Client: How does a nanobody grip a surface where greasy side chains and exposed backbone lie between charged loops? My target is the FimD/PapC C-terminal domain-containing protein from Enterobacter.

Target: MGYRQIATRAGNDIAGILRTPAGTPPLGAIVHLLESDQQIGMVADEGHVWLGAVEPEQQFRVTWGDNQQCRFSLPSHLENSMQLILPCQ

Starting nanobody: QVQLQESGGGLVQAGGSLRLSCAASGRTSSIYVVGWFRQAPGKEREFVAAIDWSRGSTNYADSVKGRFTISRDNAKNTVYLQMNSLKPEDTAVYYCAAFVPVSRGVSDQYWGQGTQVTVSS

Modelled complex:
Amino acid sequence: MGYRQIATRAGNDIAGILRTPAGTPPLGAIVHLLESDQQIGMVADEGHVWLGAVEPEQQFRVTWGDNQQCRFSLPSHLENSMQLILPCQ
Amino acid sequence: QVQLQESGGGLVQAGGSLRLSCAASGRTSSIYVVGWFRQAPGKEREFVAAIDWSRGSTNYADSVKGRFTISRDNAKNTVYLQMNSLKPEDTAVYYCAAFVPVSRGVSDQYWGQGTQVTVSS
């Protein structure tokens, strides 16, 4: 016995700017949920991302090119419509 | 909800050219980036090129820089991939993908069904 739930995702909608030591991930880099590796977004110009239904401290992996990647985590406090500067290391 | 339709694939000899089209319909004002990806048999899908929907800035995979050009026609809601100096290693199914700001729901990315490009030596 078990439940299969196909529900709308809960959480916050945030806008972020990803920053790496070299600048930003390039336009077109893919954002994945770290745990599931699900692709949830793409990096826009100047490191901009929009991520929805996310939770505090959730972790992500960003990939591009040949074996280029970085990881970022959301802060412990999230508010909808907050624009965040997100170190991606 | 965005629908994407790729077209323009085909068979071409090495050194030749093709232009792929990705026509977007539906709620296209929500798109922030469109990208082209490709997948060859037995390989993982790889990034080819992307264009920022509002600013028009572009980026390319190193393997296609100088040979491929991504562009956009705002009036037709269509993104193009001009592929010149084609090589056999460019053979793949090419997909376009559109990314939108996330809404509460199942998916914030949309993919076309793909178009085959075959480059013969």

Consultant: It has to cover the greasy parts while giving buried polar groups partners. Every structure and binding outcome here is computed, and none has been measured. Numbering is sequential along each chain, with no antibody scheme. The parent sequence means the best design so far; mutations are always in the binder, and the residues they contact are the target's.

Client: Would phenylalanine in place of Tyr32, isoleucine in place of Gly35 and serine in place of Val102 be expected to raise or lower binding?

Consultant: Lower it sharply, most likely; no reliable complex emerges. In CDR1, Tyr32 hydrogen-bonds to the target's Met42 backbone and lies against Ala44 and Trp50, while Gly35 makes no steady contact. CDR3's Val102 rests on Gly52. Losing the tyrosine hydroxyl may matter, but any of the mutations could be responsible.

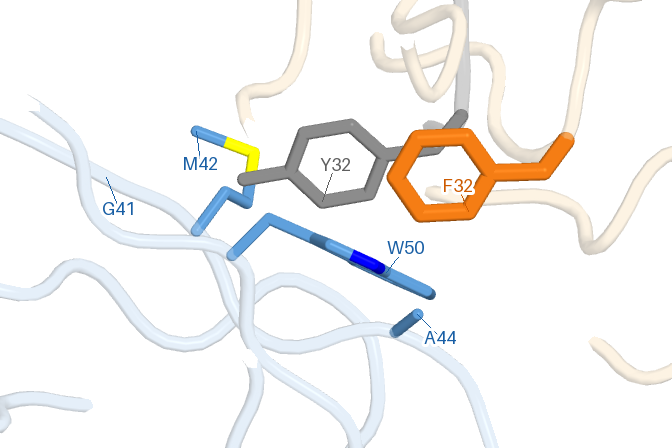
Phenylalanine in place of Tyr32 near target Met42, Ala44 and Trp50, with the old side chain gray, the new orange and the target blue. These views use one predicted model apiece and draw its polar contacts as dashes; a bond that most other predictions lack is treated as absent in the text.

Client: Does predicted binding improve with arginine in place of Pro101 and glycine in place of Val106?

Consultant: Yes, greatly, and this becomes the parent sequence. Both sit in CDR3. Arginine keeps proline's contact with the target's Trp50, plausibly adding attraction between its positive charge and the aromatic ring. Glycine brushes Gln5 and Ala7, where valine had no steady contact. Either could explain the gain.

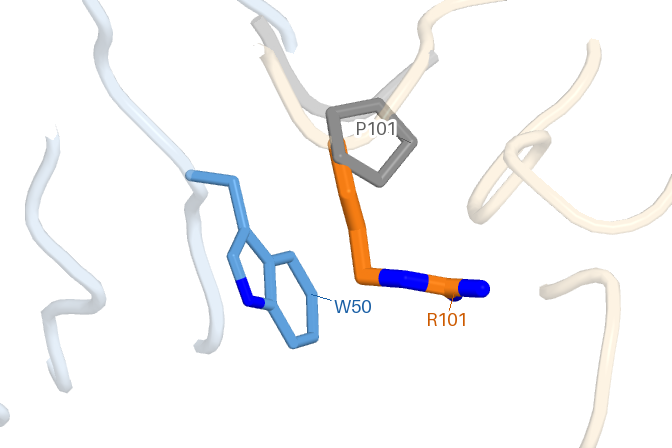
Arginine in place of Pro101 beside target Trp50.

Client: Do serine in place of Thr58 and serine in place of Arg104 push computed affinity up or down?

Consultant: Down, in the prediction. CDR2 position 58 only grazes the target's Leu27 either way. In CDR3, Ser104 hydrogen-bonds to Asp13 and Ser81, where arginine made only glancing contacts. But the binder shifts, and its Tyr32 and Gln109 lose their bonds to target backbone, perhaps outweighing that gain.

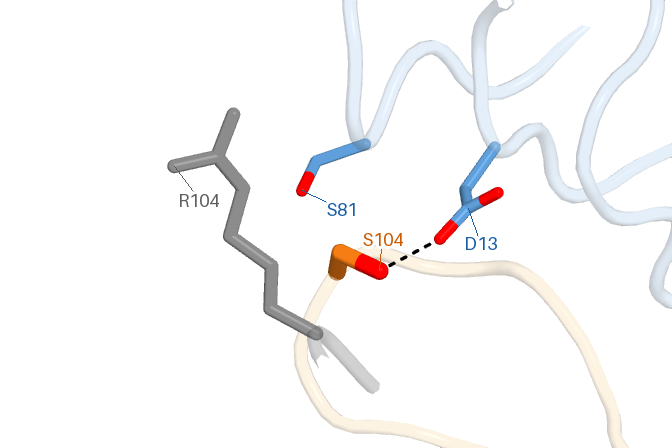
Serine in place of Arg104 near target Asp13 and Ser81, with the old binder laid onto the new pose.

Client: With leucine in place of Gly35, phenylalanine in place of Arg55 and asparagine in place of Ser107, is the modelled complex more or less stable?

Consultant: Much less stable, by prediction. Leu35 reaches the target's Gly28 and Met42, but the binder's framework Phe47 and Phe37 lose those respective contacts, suggesting crowding. CDR2's Phe55 gives up arginine's contact with Asp45, and CDR3's Asn107 loses a faint one with Gln5.

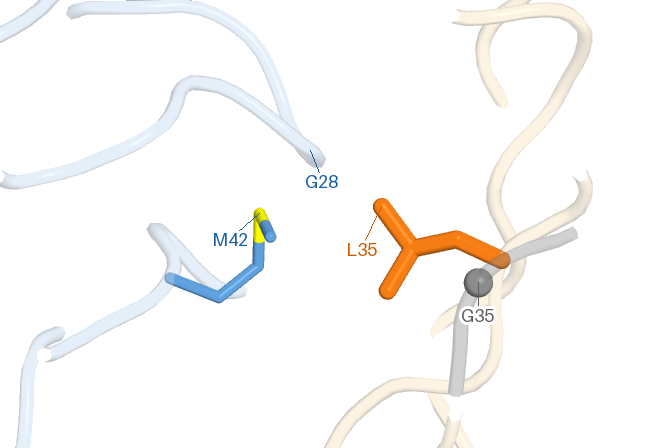
Leucine in place of Gly35 near target Gly28 and Met42.

Client: Are lysine in place of Arg55, tyrosine in place of Phe99 and isoleucine in place of Gly105 predicted to raise or lower binding?

Consultant: Raise it, most likely, so all three carry forward. Lys55 stays against the target's Asp45 and forms a salt bridge with Glu46, suiting that acidic patch. In CDR3, Tyr99 covers Gly41 and Met42 as phenylalanine did, while Ile105 trades a backbone bond with Ala7 for a light touch on Thr8. Their individual contributions are unresolved.

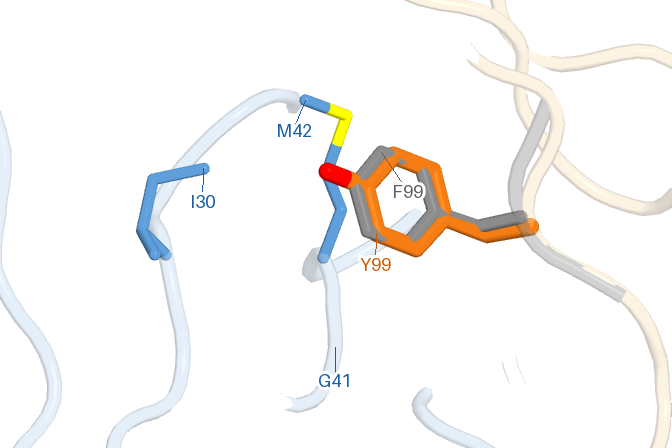
Tyrosine in place of Phe99 near target Ile30, Gly41 and Met42.

Client: Is computed binding improved by asparagine in place of Ser57 and serine in place of Thr58?

Consultant: No, predicted binding is on a par, and the parent sequence stays. In CDR2, asparagine hydrogen-bonds to the target's Asp45 just as serine does, so either small polar residue seems to serve. Position 58 still only skims Leu27.

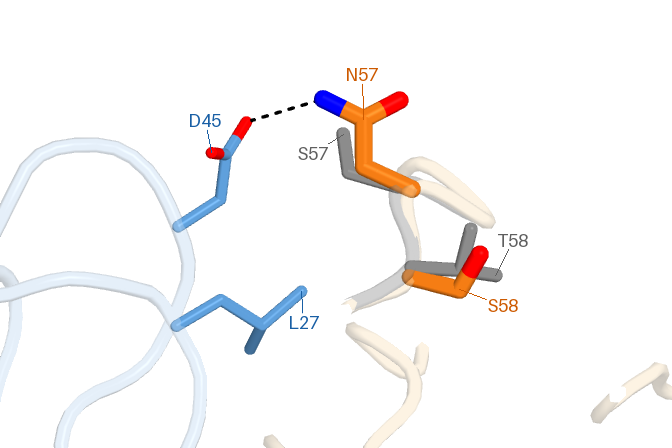
Asparagine in place of Ser57 and serine in place of Thr58 near target Leu27 and Asp45.

Client: Which way does modelled affinity go with arginine in place of Asp52 and leucine in place of Thr58?

Consultant: Steeply down, by prediction, with no dependable binding geometry. CDR2's Asp52 sits near the like charge of the target's Asp45, but it also hydrogen-bonds to that residue's backbone and touches Leu27. Arginine may be unable to reproduce this compact fit, though leucine at the peripheral position 58 could contribute.

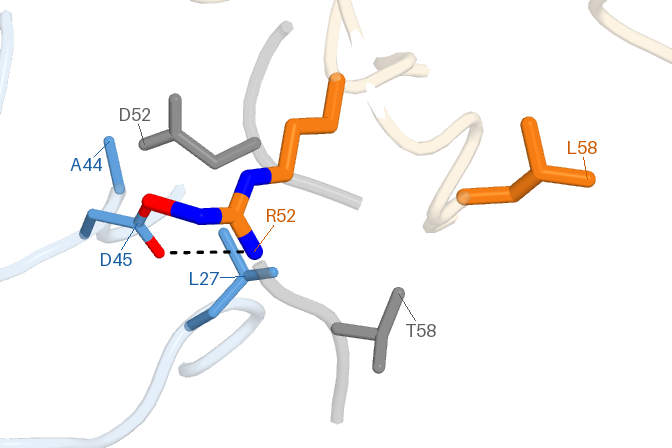
Arginine in place of Asp52 and leucine in place of Thr58 near target Leu27, Ala44 and Asp45.

Client: Would asparagine in place of Gly35 and phenylalanine in place of Ile105 make the predicted complex more or less stable?

Consultant: Far less stable, in the model. Asn35 presses on the target's Met42 while the binder's Phe47 loses contact with it, again suggesting little spare room. Phe105 loses isoleucine's slight contact with Thr8.

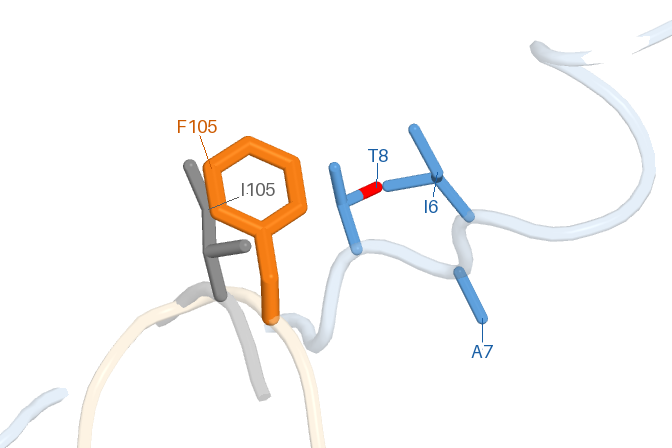
Phenylalanine in place of Ile105 near target Ile6, Ala7 and Thr8.

Client: Would isoleucine in place of Asn59 and tryptophan in place of Arg101 be expected to raise or lower binding?

Consultant: Lower it greatly, most likely; the binder finds no convincing placement. CDR2's Asn59 lies against the target's Leu27 and hydrogen-bonds to its backbone, a bond isoleucine's side chain cannot make. Tryptophan also removes the positive charge beside the target's Trp50.

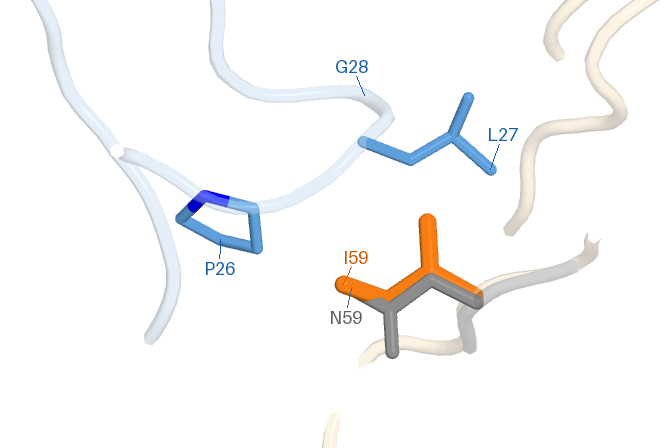
Isoleucine in place of Asn59 near target Pro26, Leu27 and Gly28.

Client: Is binding expected to improve with lysine in place of Tyr99 and tyrosine in place of Arg101?

Consultant: No, predicted binding declines steeply. Both keep their packing partners, and Lys99 even adds a bond to the target's Ile40 backbone. However, the binder's Phe47 leaves Met42 and its Gln109 loses the Gln39 backbone. A charge may sit poorly on this greasy patch.

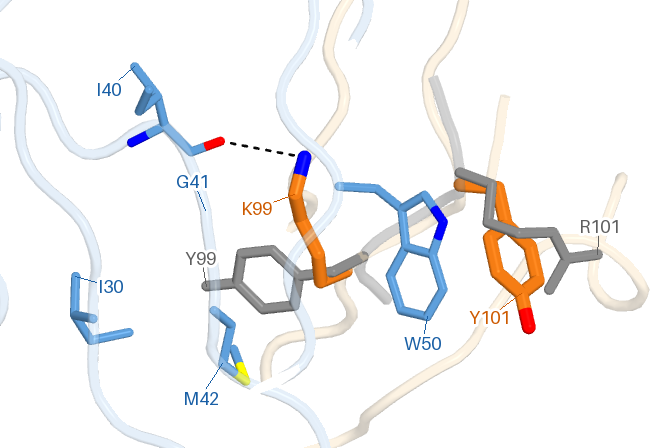
Lysine in place of Tyr99 and tyrosine in place of Arg101 near target Ile40, Gly41, Met42 and Trp50.

Client: Do phenylalanine in place of Asp52 and serine in place of Asn59 move predicted affinity up or down?

Consultant: Far down, as computed, leaving no trustworthy complex. The original residues bond to the target backbone at Asp45 and Leu27. Phenylalanine has no polar group to offer, and serine may be too short.

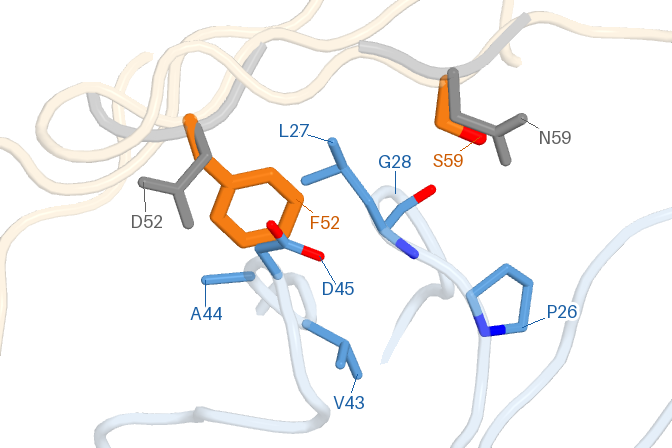
Phenylalanine in place of Asp52 and serine in place of Asn59 near target Leu27 and Asp45, laid onto the earlier design's pose.

Client: How stable is the modelled complex with lysine in place of Asp52, valine in place of Arg101 and histidine in place of Val102?

Consultant: Much less stable, by prediction, with no settled arrangement. The parent sequence uses these positions to touch the target's Asp45, Trp50, Asp13 and Gly52. Offering Asp45 an opposite charge again brings no benefit in combination, though the accompanying mutations obscure the cause.

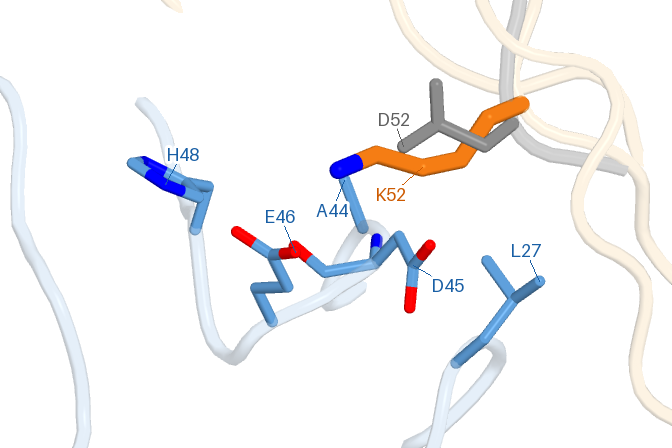
Lysine in place of Asp52 near target Leu27, Asp45 and Glu46, laid onto the earlier design's pose.

Client: Are glutamate in place of Val102 and lysine in place of Ser107 predicted to raise or lower binding?

Consultant: Raise it, most likely, giving a new parent sequence. Their own contacts don't explain this: Glu102 merely grazes the target's Asp13, giving up valine's packing, and position 107 still just brushes Arg9. But the binder's Ser103 and Arg104 gain hydrogen bonds to Arg9, so CDR3 may be better seated.

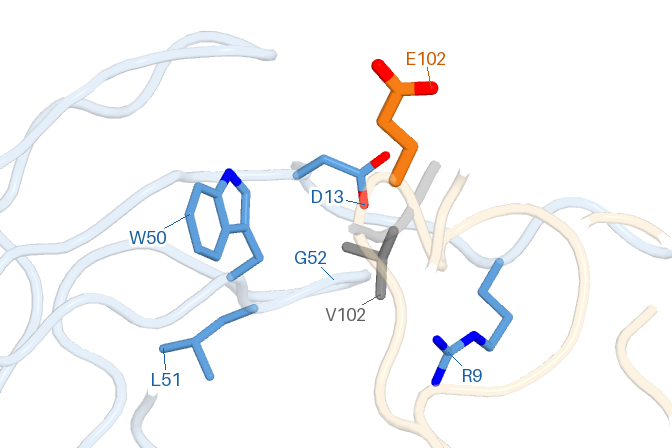
Glutamate in place of Val102 near target Arg9, Asp13 and Gly52.

Client: Is computed binding better with tryptophan in place of Tyr32, arginine in place of Tyr99 and lysine in place of Arg101?

Consultant: No, it is predicted to be far weaker, without a credible complex. Tyr32 now bonds to the target backbone at both Met42 and Trp50, which tryptophan probably cannot match. The other mutations disturb residues covering Gly41, Met42 and Trp50.

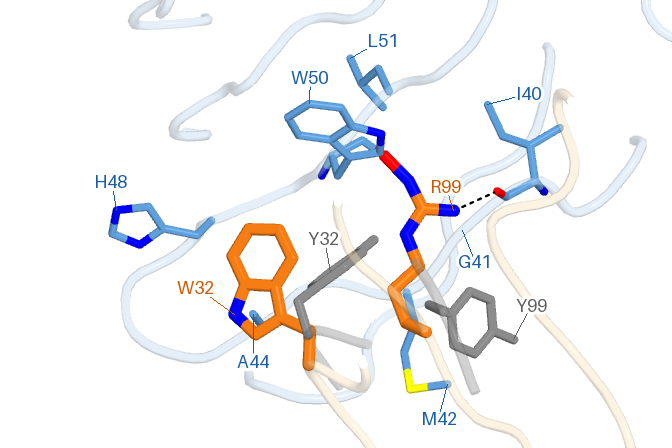
Tryptophan in place of Tyr32 and arginine in place of Tyr99 near target Gly41, Met42, Ala44 and Trp50.

Client: Do isoleucine in place of Thr58 and tyrosine in place of Arg101 send predicted affinity up or down?

Consultant: Down, in the model. Position 58 remains marginal, and tyrosine still meets the target's Trp50, but the binder's Val33 in CDR1 slips off Ala44. An aromatic ring may not supply everything arginine does.

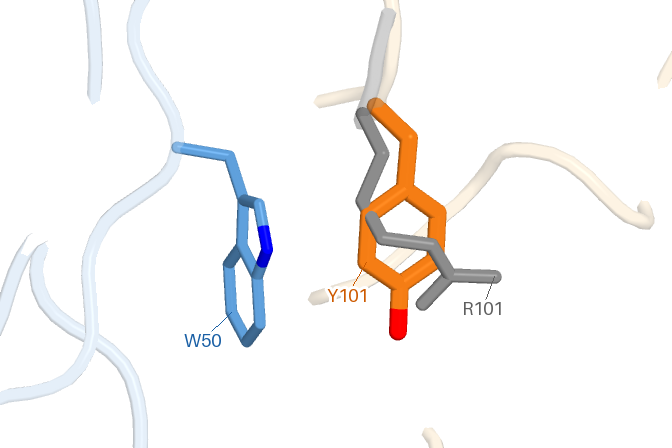
Tyrosine in place of Arg101 beside target Trp50.

Client: Would phenylalanine in place of Tyr99 and serine in place of Arg104 leave the modelled complex more or less stable?

Consultant: Less stable, by prediction. Phe99 retains the contacts with Gly41 and Met42. Arg104, however, now hydrogen-bonds to the target's Arg9, Gly11, Asp13 and Asn80, whereas serine only skims Ile6 and Arg9. Losing that network is the likelier cause in this round.

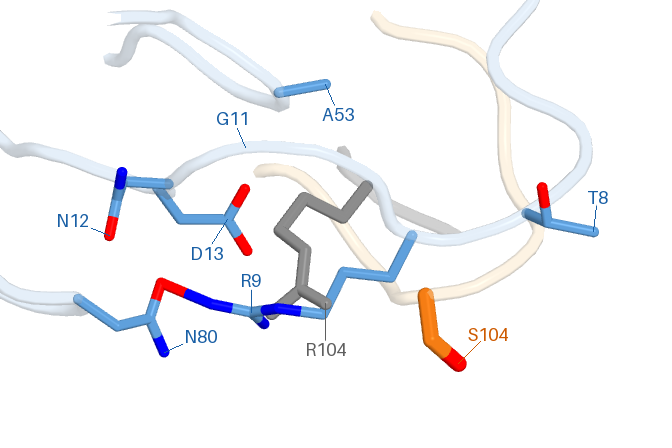
Serine in place of Arg104 near target Arg9, Gly11, Asp13 and Asn80.

Client: Would glutamine in place of Ile51 and tyrosine in place of Arg101 be expected to raise or lower binding?

Consultant: Lower it, most likely. CDR2's Gln51 loses a faint contact with the target's Leu27. Tyr101 stays on Trp50, and the binder's Val33 again leaves Ala44. That repetition points toward the tyrosine without isolating it.

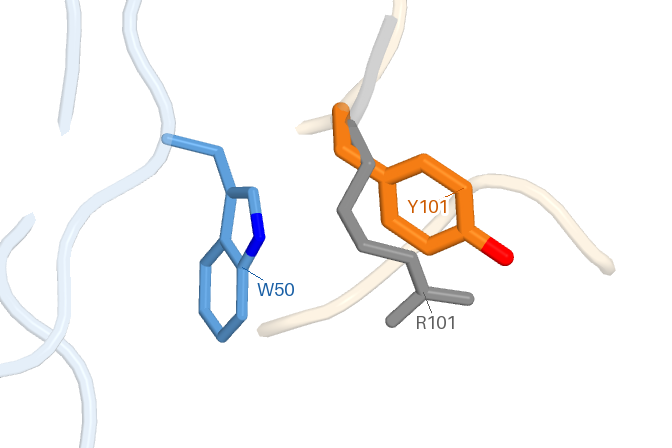
Tyrosine in place of Arg101 against target Trp50.

Client: Does modelled binding improve with serine in place of Val33, phenylalanine in place of Ala50 and methionine in place of Arg101?

Consultant: No, predicted binding falls heavily, and no reliable placement remains. Serine offers less greasy surface than valine to the target's Met42 and Ala44. CDR2's Ala50 already skims Leu27, Gly28 and Met42, so a ring may not fit. Methionine removes the charge beside Trp50.

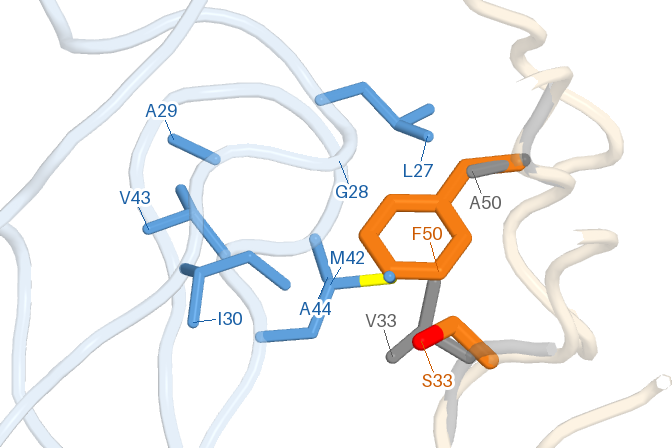
Phenylalanine in place of Ala50 and serine in place of Val33 near target Leu27, Gly28, Met42 and Ala44, laid onto the earlier design's pose.

Client: Do leucine in place of Tyr99, proline in place of Arg101 and leucine in place of Gln109 push predicted affinity up or down?

Consultant: Far down, as modelled. Positions 99 and 101 keep their partners, and CDR3's Leu109 trades a bond to the target's Gln39 backbone for packing from Gln39 through Met42. The binder's Tyr32 also loses both its bonds to target backbone. Extra greasy contact apparently cannot compensate.

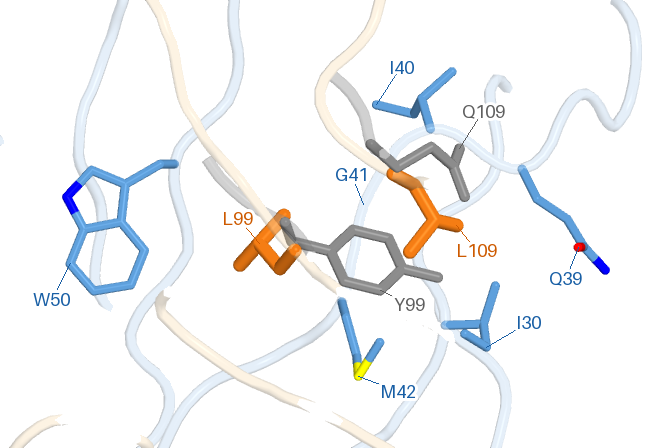
Leucine in place of both Gln109 and Tyr99 near target Gln39, Ile40, Gly41 and Met42.

Client: Which design comes out best, and what does this target want?

Consultant: The best carries Lys55, Tyr99, Arg101, Glu102, Ile105, Gly106 and Lys107. Its modelled interface is confident, and its predicted binding is far better than the starting nanobody's.

Final design: QVQLQESGGGLVQAGGSLRLSCAASGRTSSIYVVGWFRQAPGKEREFVAAIDWSKGSTNYADSVKGRFTISRDNAKNTVYLQMNSLKPEDTAVYYCAAYVRESRIGKDQYWGQGTQVTVSS

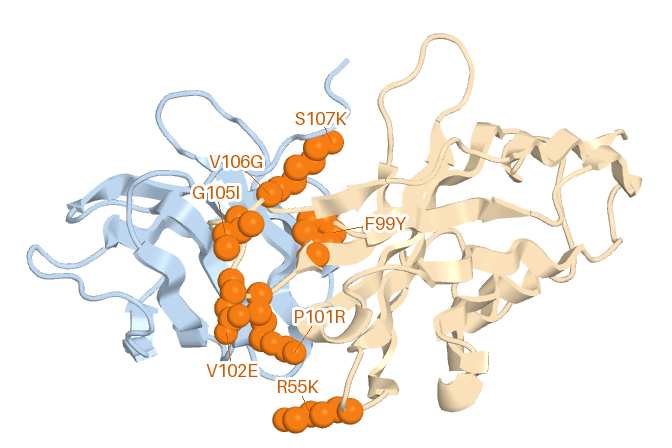
The whole final complex, with the target pale blue, the binder pale orange and side chains that differ from the start as orange spheres.

Consultant: The predictions favor a hydrophobic core of binder Val33, Phe37, Phe47 and an aromatic residue at 99 around the target's Met42, with arginine at 101 against Trp50. Around that core, they favor side chains that hydrogen-bond to target backbone: the binder's Tyr32, Asp52, Asn59 and Gln109.

The target's acidic Asp45 and Glu46 suit a small polar residue at binder position 57 and a positive one at 55. The loop around the target's Arg9 is held by the binder's Ser103, Arg104 and Gly106, with a salt bridge from Asp108.

Since mutations always come in groups, the warnings are inferences. The predictions argue against enlarging binder Gly35, putting a positive charge at 99, replacing Arg101 or Arg104, trading backbone bonds for greasy bulk, and replacing Asp52 merely because a like charge lies nearby.